# Reading a Binder One Change at a Time: A Minibinder for a DUF982 Domain

The target is a DUF982 domain-containing protein.

Target sequence: MENGPDKGFQQPVVISLDQGGEPIAVRNTRQATDLLLTQWPARRGPRHRDAVDACLKVLDGHRSTVDARNAFIEAAEEAGILVGESAH

Starting minibinder, 85 residues: MSRREVREKVAKVAIIAPKYLAFERELAGGKPLSPDARREIEEFRRMLKRRLREILEEAEDEEGRRIVREGLRALDRAFDRALAA

In silico complex, binder last:
């Protein structure tokens, strides 16, 4: 049973929660979940819910962290907070 | 799915719901929830309930199913309270 945080994102996703705010490098599913649930901006919609769903499935051991990372990127784009990174 | 696994998965949902509701309250800033916020909160409730129903279908014994049903009721009570405020 290996559930460790060592299975984080292959590359960080960088976001900025405020315009001009300090960038945050999001490195794993737990960090992403916390941001989605406690610090996300008001501009949230279907991609935000999809990202929470994907993260829950990864935490249950049934989806890869790649899926959670991709869903998180889409949520960050929806909210207009994606700063960068290998989004392509 | 064993009753231990059911308890763990239901607990994750039970932890997430109040965090999400506190976040929505913070966004409202002490004002009544807007119609848009109410719609988003209802959609979030639906997503969490879908997760619990999936767990219910995988439960292997009646105690596991009882745990999920109690989780569903608790979730609805939490969301009902938040939407009533």

Every structure and every effect on binding described here was computed, by a structure prediction model that scores the interface, and none was measured.

## 1. M47E

The starting design is the first baseline, and it is replaced only when a variant beats it. What happens if M47, in the binder's helix 2, becomes glutamate? The change is predicted to weaken binding severely, so the baseline stays. M47 rests against V52 and D53 of the target. With E47 the model finds no placement it trusts, so there are no new contacts to read. A likely reason is charge: glutamate swaps a greasy side chain for an acid beside the target's own acid, D53.

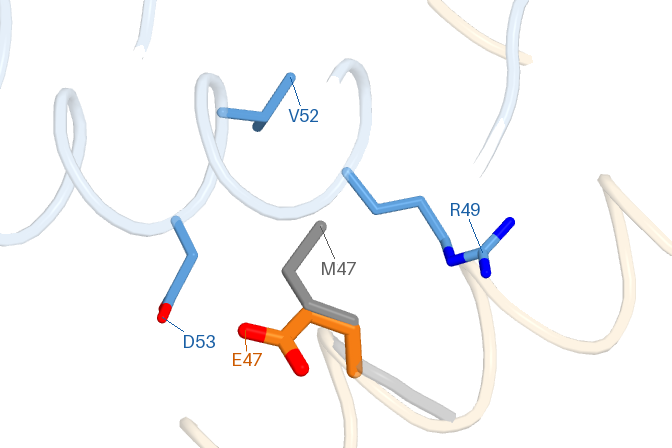
Close-up of M47E laid onto the baseline's pose, with the old side chain in gray, the new one in orange and target residues R49, V52 and D53 in blue. Throughout, dashed lines are the polar contacts of just the one model drawn; the description keeps to bonds found in a majority of the models.

## 2. K9Y and E24Y

Two positions in helix 1 change together here. How does the binder fare with tyrosine at both? It underperforms the baseline by a wide margin in silico and is set aside. In the baseline, K9 forms a salt bridge with the target's D60, and E24 forms one with the target's R44. Tyrosine is neutral, so it can replace neither charge pair, which may be why the predicted complex loses its definition. The two changes can't be judged separately.

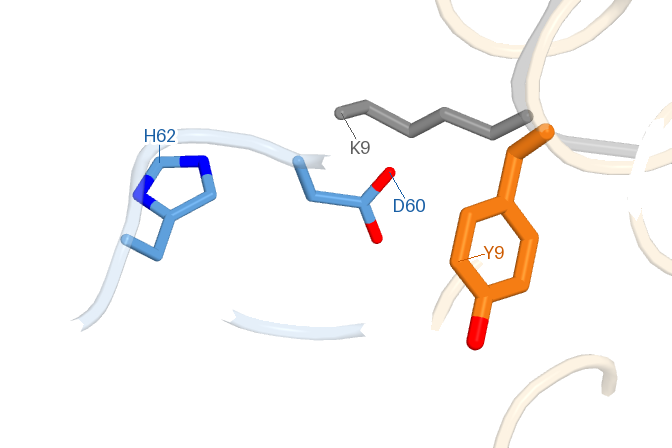
Close-up of K9Y laid onto the baseline's pose, with target residues D60 and H62.

## 3. E43I and L48M

What if helix 2 takes isoleucine at E43 and methionine at L48? Predicted affinity falls steeply, and the baseline is kept. E43 lies against the target's R49, while L48 only grazes L56. The variant gives no dependable pose. Placing a greasy isoleucine by a charged arginine may be part of the problem, but these modest contacts don't explain so large a drop, nor show which change matters more.

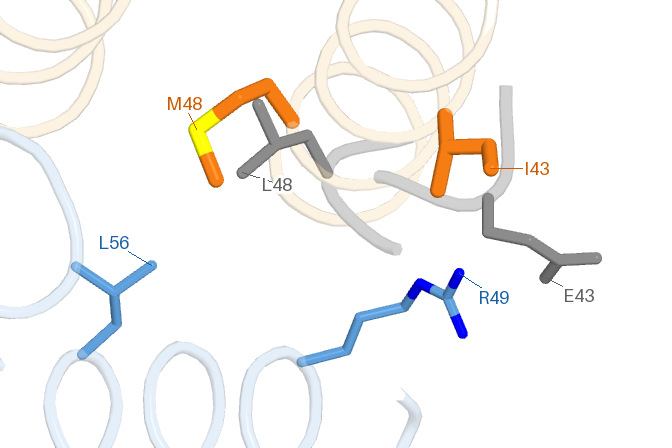
Close-up of E43I and L48M, with target residues R49 and L56.

## 4. F23M and R51K

Now one change falls in each helix: F23M in helix 1 and R51K in helix 2. Does the pair help or hurt? It is expected to hurt, plainly though not drastically, and the baseline stands. M23 still covers the target's L37, T38 and W40 but loses F23's contact with R44. K51 pairs with D53 and leans on L56, where R51 had a salt bridge with D60. Elsewhere, L27 gains contact with P41 and K9 no longer rests on D60. Lost contacts around D60 may contribute, but the pair doesn't reveal which change is responsible.

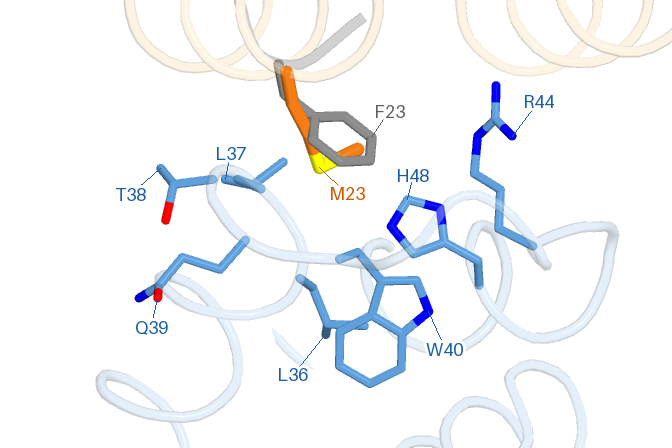
Close-up of F23M, with target residues L36, L37, T38, Q39, W40, R44 and H48.

## 5. E24K and L27S

Near the end of helix 1, E24 becomes lysine and L27 becomes serine. Where does that leave the design? Far behind the baseline in predicted binding, so neither change is carried forward. E24 pairs with the target's R44, and L27 covers A42 and R44. The model can't place this variant reliably. Lysine would bring a positive charge towards an arginine, a plausible cause of trouble, though serine's loss of greasy surface could matter as well.

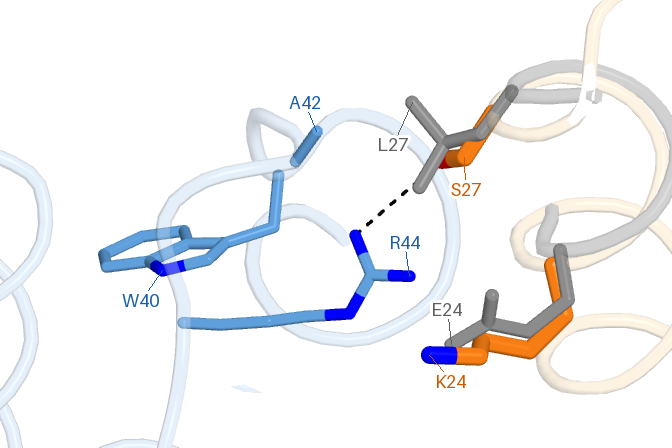
Close-up of L27S and E24K, with target residues W40, A42 and R44.

## 6. K19D

What does reversing the charge at K19, in helix 1, do? Binding is predicted to be impaired badly, and the baseline remains. K19 makes only a marginal contact with the target's L37, and D19 yields no trustworthy pose. The listed contacts don't account for the size of this effect. What the variant does show is that a residue with little direct contact can still be predicted to matter.

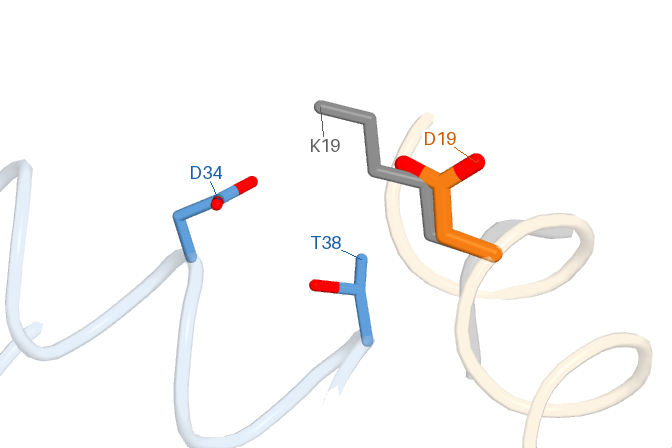
Close-up of K19D laid onto the baseline's pose, with target residues D34 and T38.

## 7. K12E and E24Q

How does helix 1 respond when K12 becomes glutamate and E24 becomes glutamine? Predicted affinity drops sharply, and the baseline holds. K12 has a salt bridge with the target's D60, and E24 has one with R44. No firm pose emerges for the variant. Glutamate at 12 would set acid against acid at D60, probably a serious fault, while glutamine at 24 gives up a charge. The share owed to each is unknown.

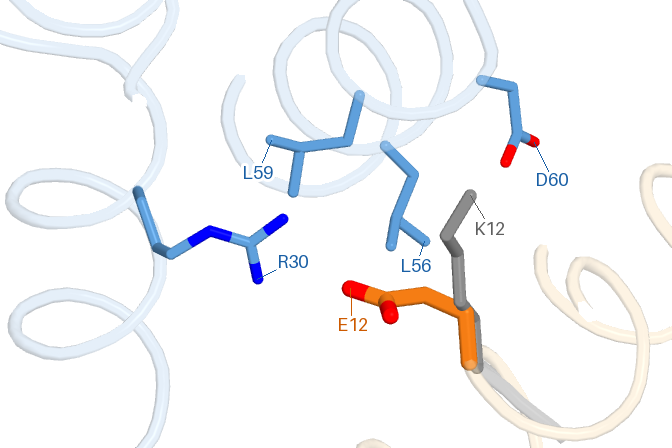
Close-up of K12E, with target residues R30, L56, L59 and D60.

## 8. F23I

F23 is tested by itself this time. Does isoleucine serve in its place? The variant is predicted to bind much more weakly, so F23 stays. In the baseline, F23 spreads over the target's L37, T38, W40 and R44. I23 is also greasy, yet the model reaches no settled pose with it. Isoleucine is shorter and lacks the aromatic ring, so it may cover too little of this broad patch.

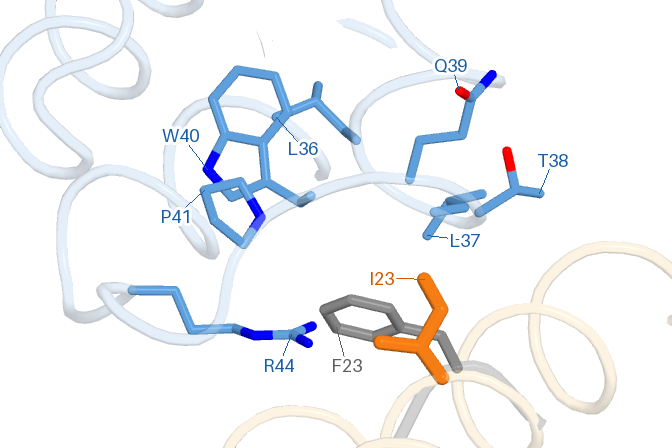
Close-up of F23I, with target residues L36, L37, T38, Q39, W40, P41 and R44.

## 9. K12R

What if K12 keeps its positive charge but becomes arginine? This change is predicted to strengthen binding greatly, and the variant becomes the new baseline. R12 keeps the salt bridge with the target's D60. It also packs against L56 and L59, and its side chain hydrogen-bonds to the backbone of L59. There are costs: R12 lies near the target's R30, a like charge, and F23 loses its contact with R44. The larger, still positive side chain probably gains more than it gives up.

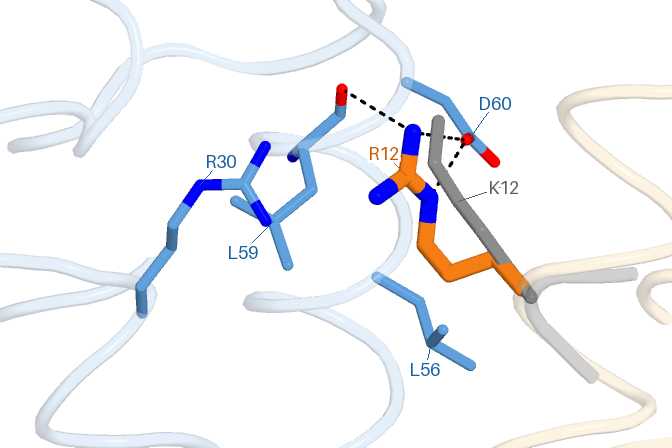
Close-up of K12R, with target residues R30, L56, L59 and D60.

## 10. Y20L and R51Y

Starting from the K12R design, what follows when Y20 in helix 1 becomes leucine and R51 in helix 2 becomes tyrosine? The pair is expected to hurt binding a great deal, and the baseline is unchanged. Y20 sits at the edge of contact with the target's L37 and H48. R51 packs on K57 and forms a salt bridge with D60. The variant has no reliable pose. Tyrosine can't replace arginine's charge opposite D60, a likely weakness, but Y20L may contribute too.

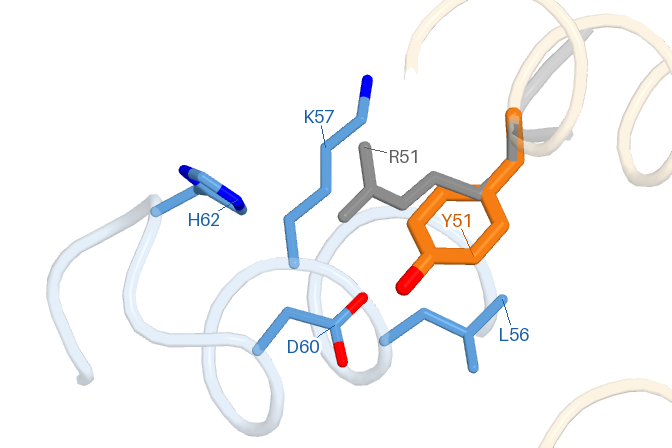
Close-up of R51Y laid onto the baseline's pose, with target residues L56, K57, D60 and H62.

## 11. Y20L

And Y20L without its partner? It too is predicted to weaken binding severely, so Y20 is retained. Here the model does produce a pose, and in it L20 packs on the target's L37, as K19 now does. On paper that looks like a gain. The contact with H48 is no longer seen, but it was slight to begin with, so the contacts leave the result largely unexplained. More contact with one residue need not mean better predicted binding.

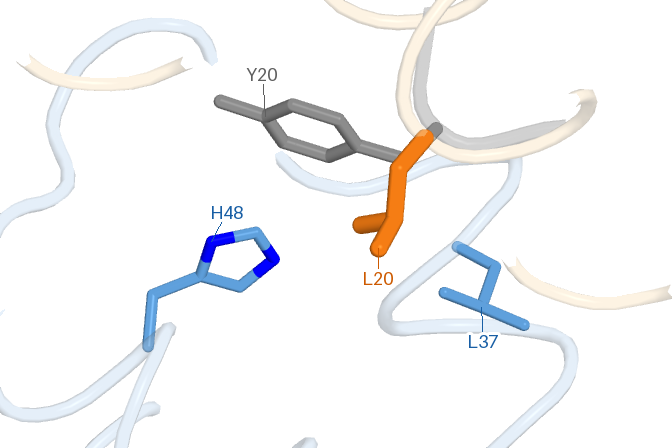
Close-up of Y20L, with target residues L37 and H48.

## 12. F44D

How does helix 2 cope with aspartate in place of F44? Poorly: the variant falls far short of the baseline in silico and goes no further. F44 packs against the target's R49 and V52. With D44 the predicted pose is no longer dependable. Aspartate is small and charged, so it probably can't supply the greasy surface that V52 meets in the baseline.

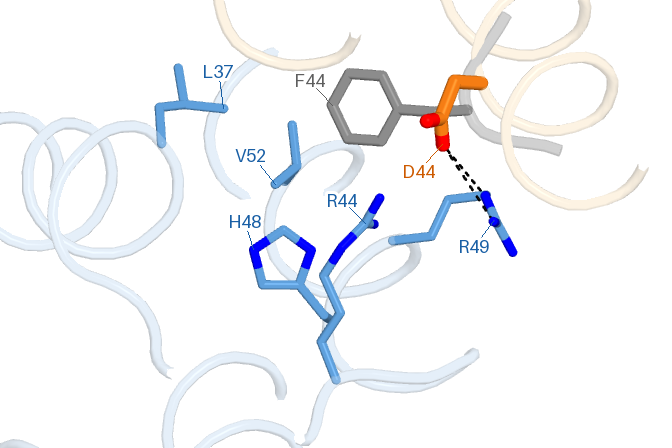
Close-up of F44D, with target residues L37, R44, H48, R49 and V52.

## 13. K9Q and F23M

Two helix 1 positions seen earlier return with K9Q and F23M. What does this pairing do? It is predicted to improve binding clearly, and it becomes the baseline. K9 had packed on the target's D60 and H62 and hydrogen-bonded to the backbone of D60. Q9 still packs on D60 and now hydrogen-bonds to H62. M23 keeps L37 and W40 and adds T38, while the unchanged R51 gains a hydrogen bond to H62. Methionine's long, flexible side chain may suit this patch, but the gain belongs to the pair.

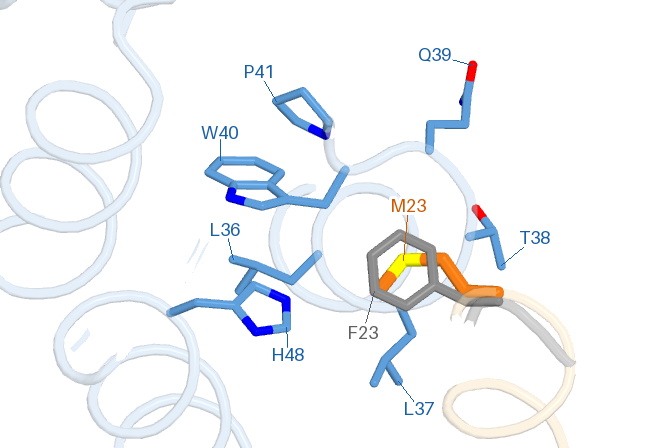
Close-up of F23M, with target residues L36, L37, T38, Q39, W40, P41 and H48.

## 14. I16A and E43G

What if two side chains are trimmed, I16 to alanine in helix 1 and E43 to glycine in helix 2? The variant outperforms the baseline by a clear margin in silico and takes its place. Locally, contact is lost: A16 keeps the target's L37 but not L56, and G43 only skims R49. Elsewhere, Q9 adds packing on H62, K19 packs on T38 and M23 reaches Q39. Smaller side chains may let the helices settle slightly differently, but the contacts don't prove it or separate the two changes.

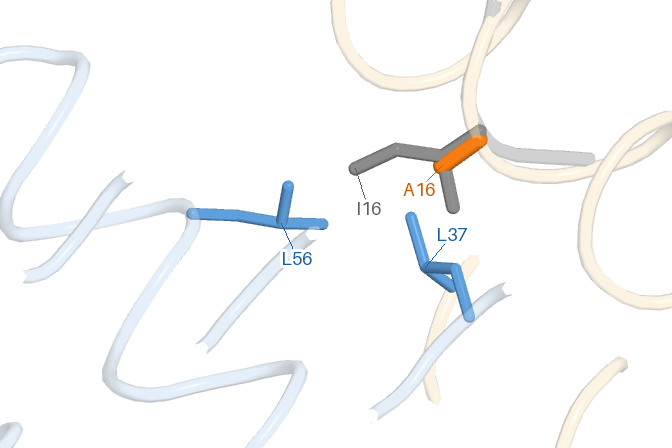
Close-up of I16A, with target residues L37 and L56.

## 15. E40Y and E54Y

Can tyrosine stand in for two helix 2 glutamates, E40 and E54? Not according to the model, which predicts a large loss of affinity, and the baseline stays. E40 forms a salt bridge with the target's R49, and E54 forms one with K57. The variant's pose is too uncertain to interpret. Neutral tyrosine can't restore either charge pair, a reasonable explanation, though each change's share is hidden.

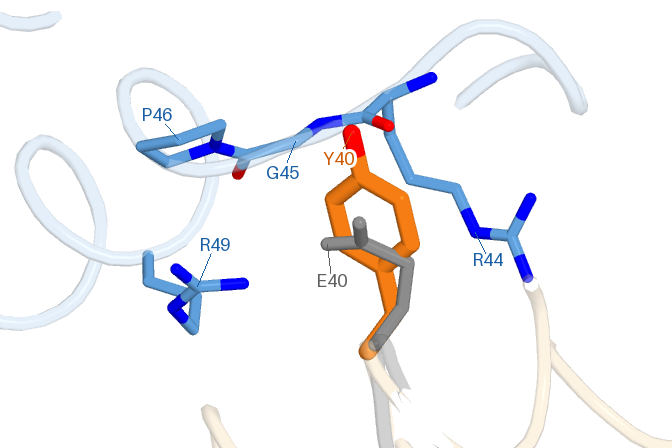
Close-up of E40Y laid onto the baseline's pose, with target residues R44, G45, P46 and R49.

## 16. R51Y and E54A

What becomes of helix 2 when R51 turns to tyrosine and E54 to alanine? Binding is predicted to suffer heavily, and the baseline is kept. R51 packs on the target's K57, forms a salt bridge with D60 and hydrogen-bonds to H62, while E54 pairs with K57. No convincing pose replaces these contacts. Both changes remove a charge that has an opposite partner on the target, which probably matters, but they can't be ranked against each other.

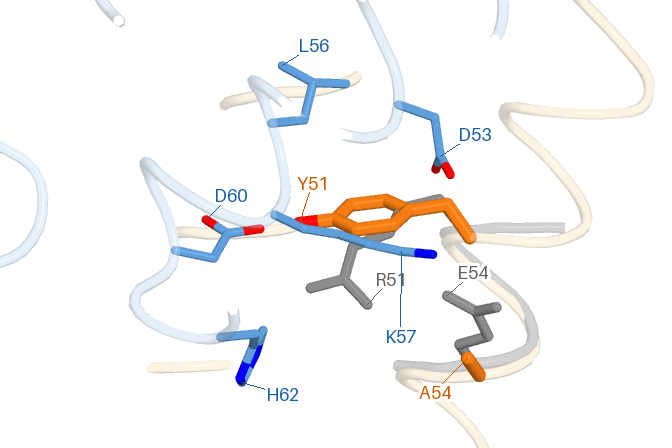
Close-up of R51Y and E54A laid onto the baseline's pose, with target residues D53, L56, K57, D60 and H62.

## The best design

The overall best is the variant with I16A and E43G, which also carries K12R, K9Q and F23M. Its predicted binding is far stronger than the starting design's.

Final sequence: MSRREVREQVARVAIAAPKYLAMERELAGGKPLSPDARREIEGFRRMLKRRLREILEEAEDEEGRRIVREGLRALDRAFDRALAA

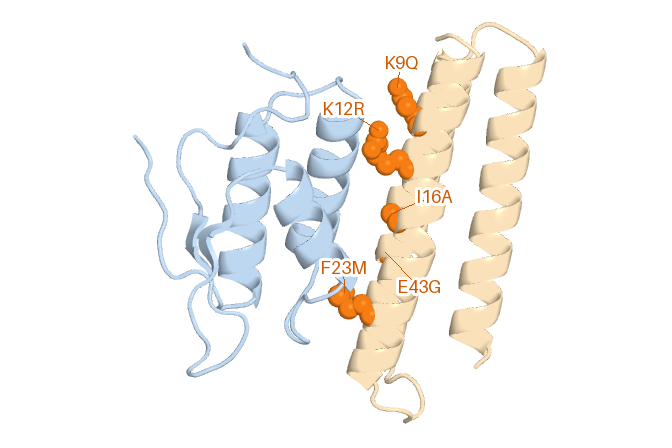
The whole final complex, with the target in pale blue, the binder in pale orange and the side chains that differ from the start as orange spheres.

## What this target wants from a binder

The predictions favor a binder that matches greasy patches and charges together. The clearest lesson is at position 12, where arginine, tested alone, pairs with the target's D60 while covering L56 and L59. An acid there fared badly, though in company with another change.

Greasy side chains are favored at 23, 44 and 47. Position 23 faces L37, T38, Q39 and W40 of the target and seems to want reach: phenylalanine and methionine both appear in successful designs, while isoleucine alone was predicted to be much worse. Methionine's own effect was never isolated. At 44 and 47, single changes to acids were strongly disfavored. L27 looks useful over A42 and R44, but it was tested only alongside a change at 24.

Around these patches, the predictions favor opposite charges: binder E24 with target R44, E40 with R49, E54 with K57, and R51 with D60. Every change tried at these four positions came in a losing pair, so the pattern is suggestive rather than proven. Glutamine at 9, small residues at 16 and 43, and methionine at 23 all belong to the best design, but each arrived with a partner and earns only shared credit.

What to avoid, then, is an acid at 12, 19, 44 or 47, and the loss of charges that already have partners. Y20 and K19 are best left alone, since single changes there were predicted to be costly for reasons the contacts don't show.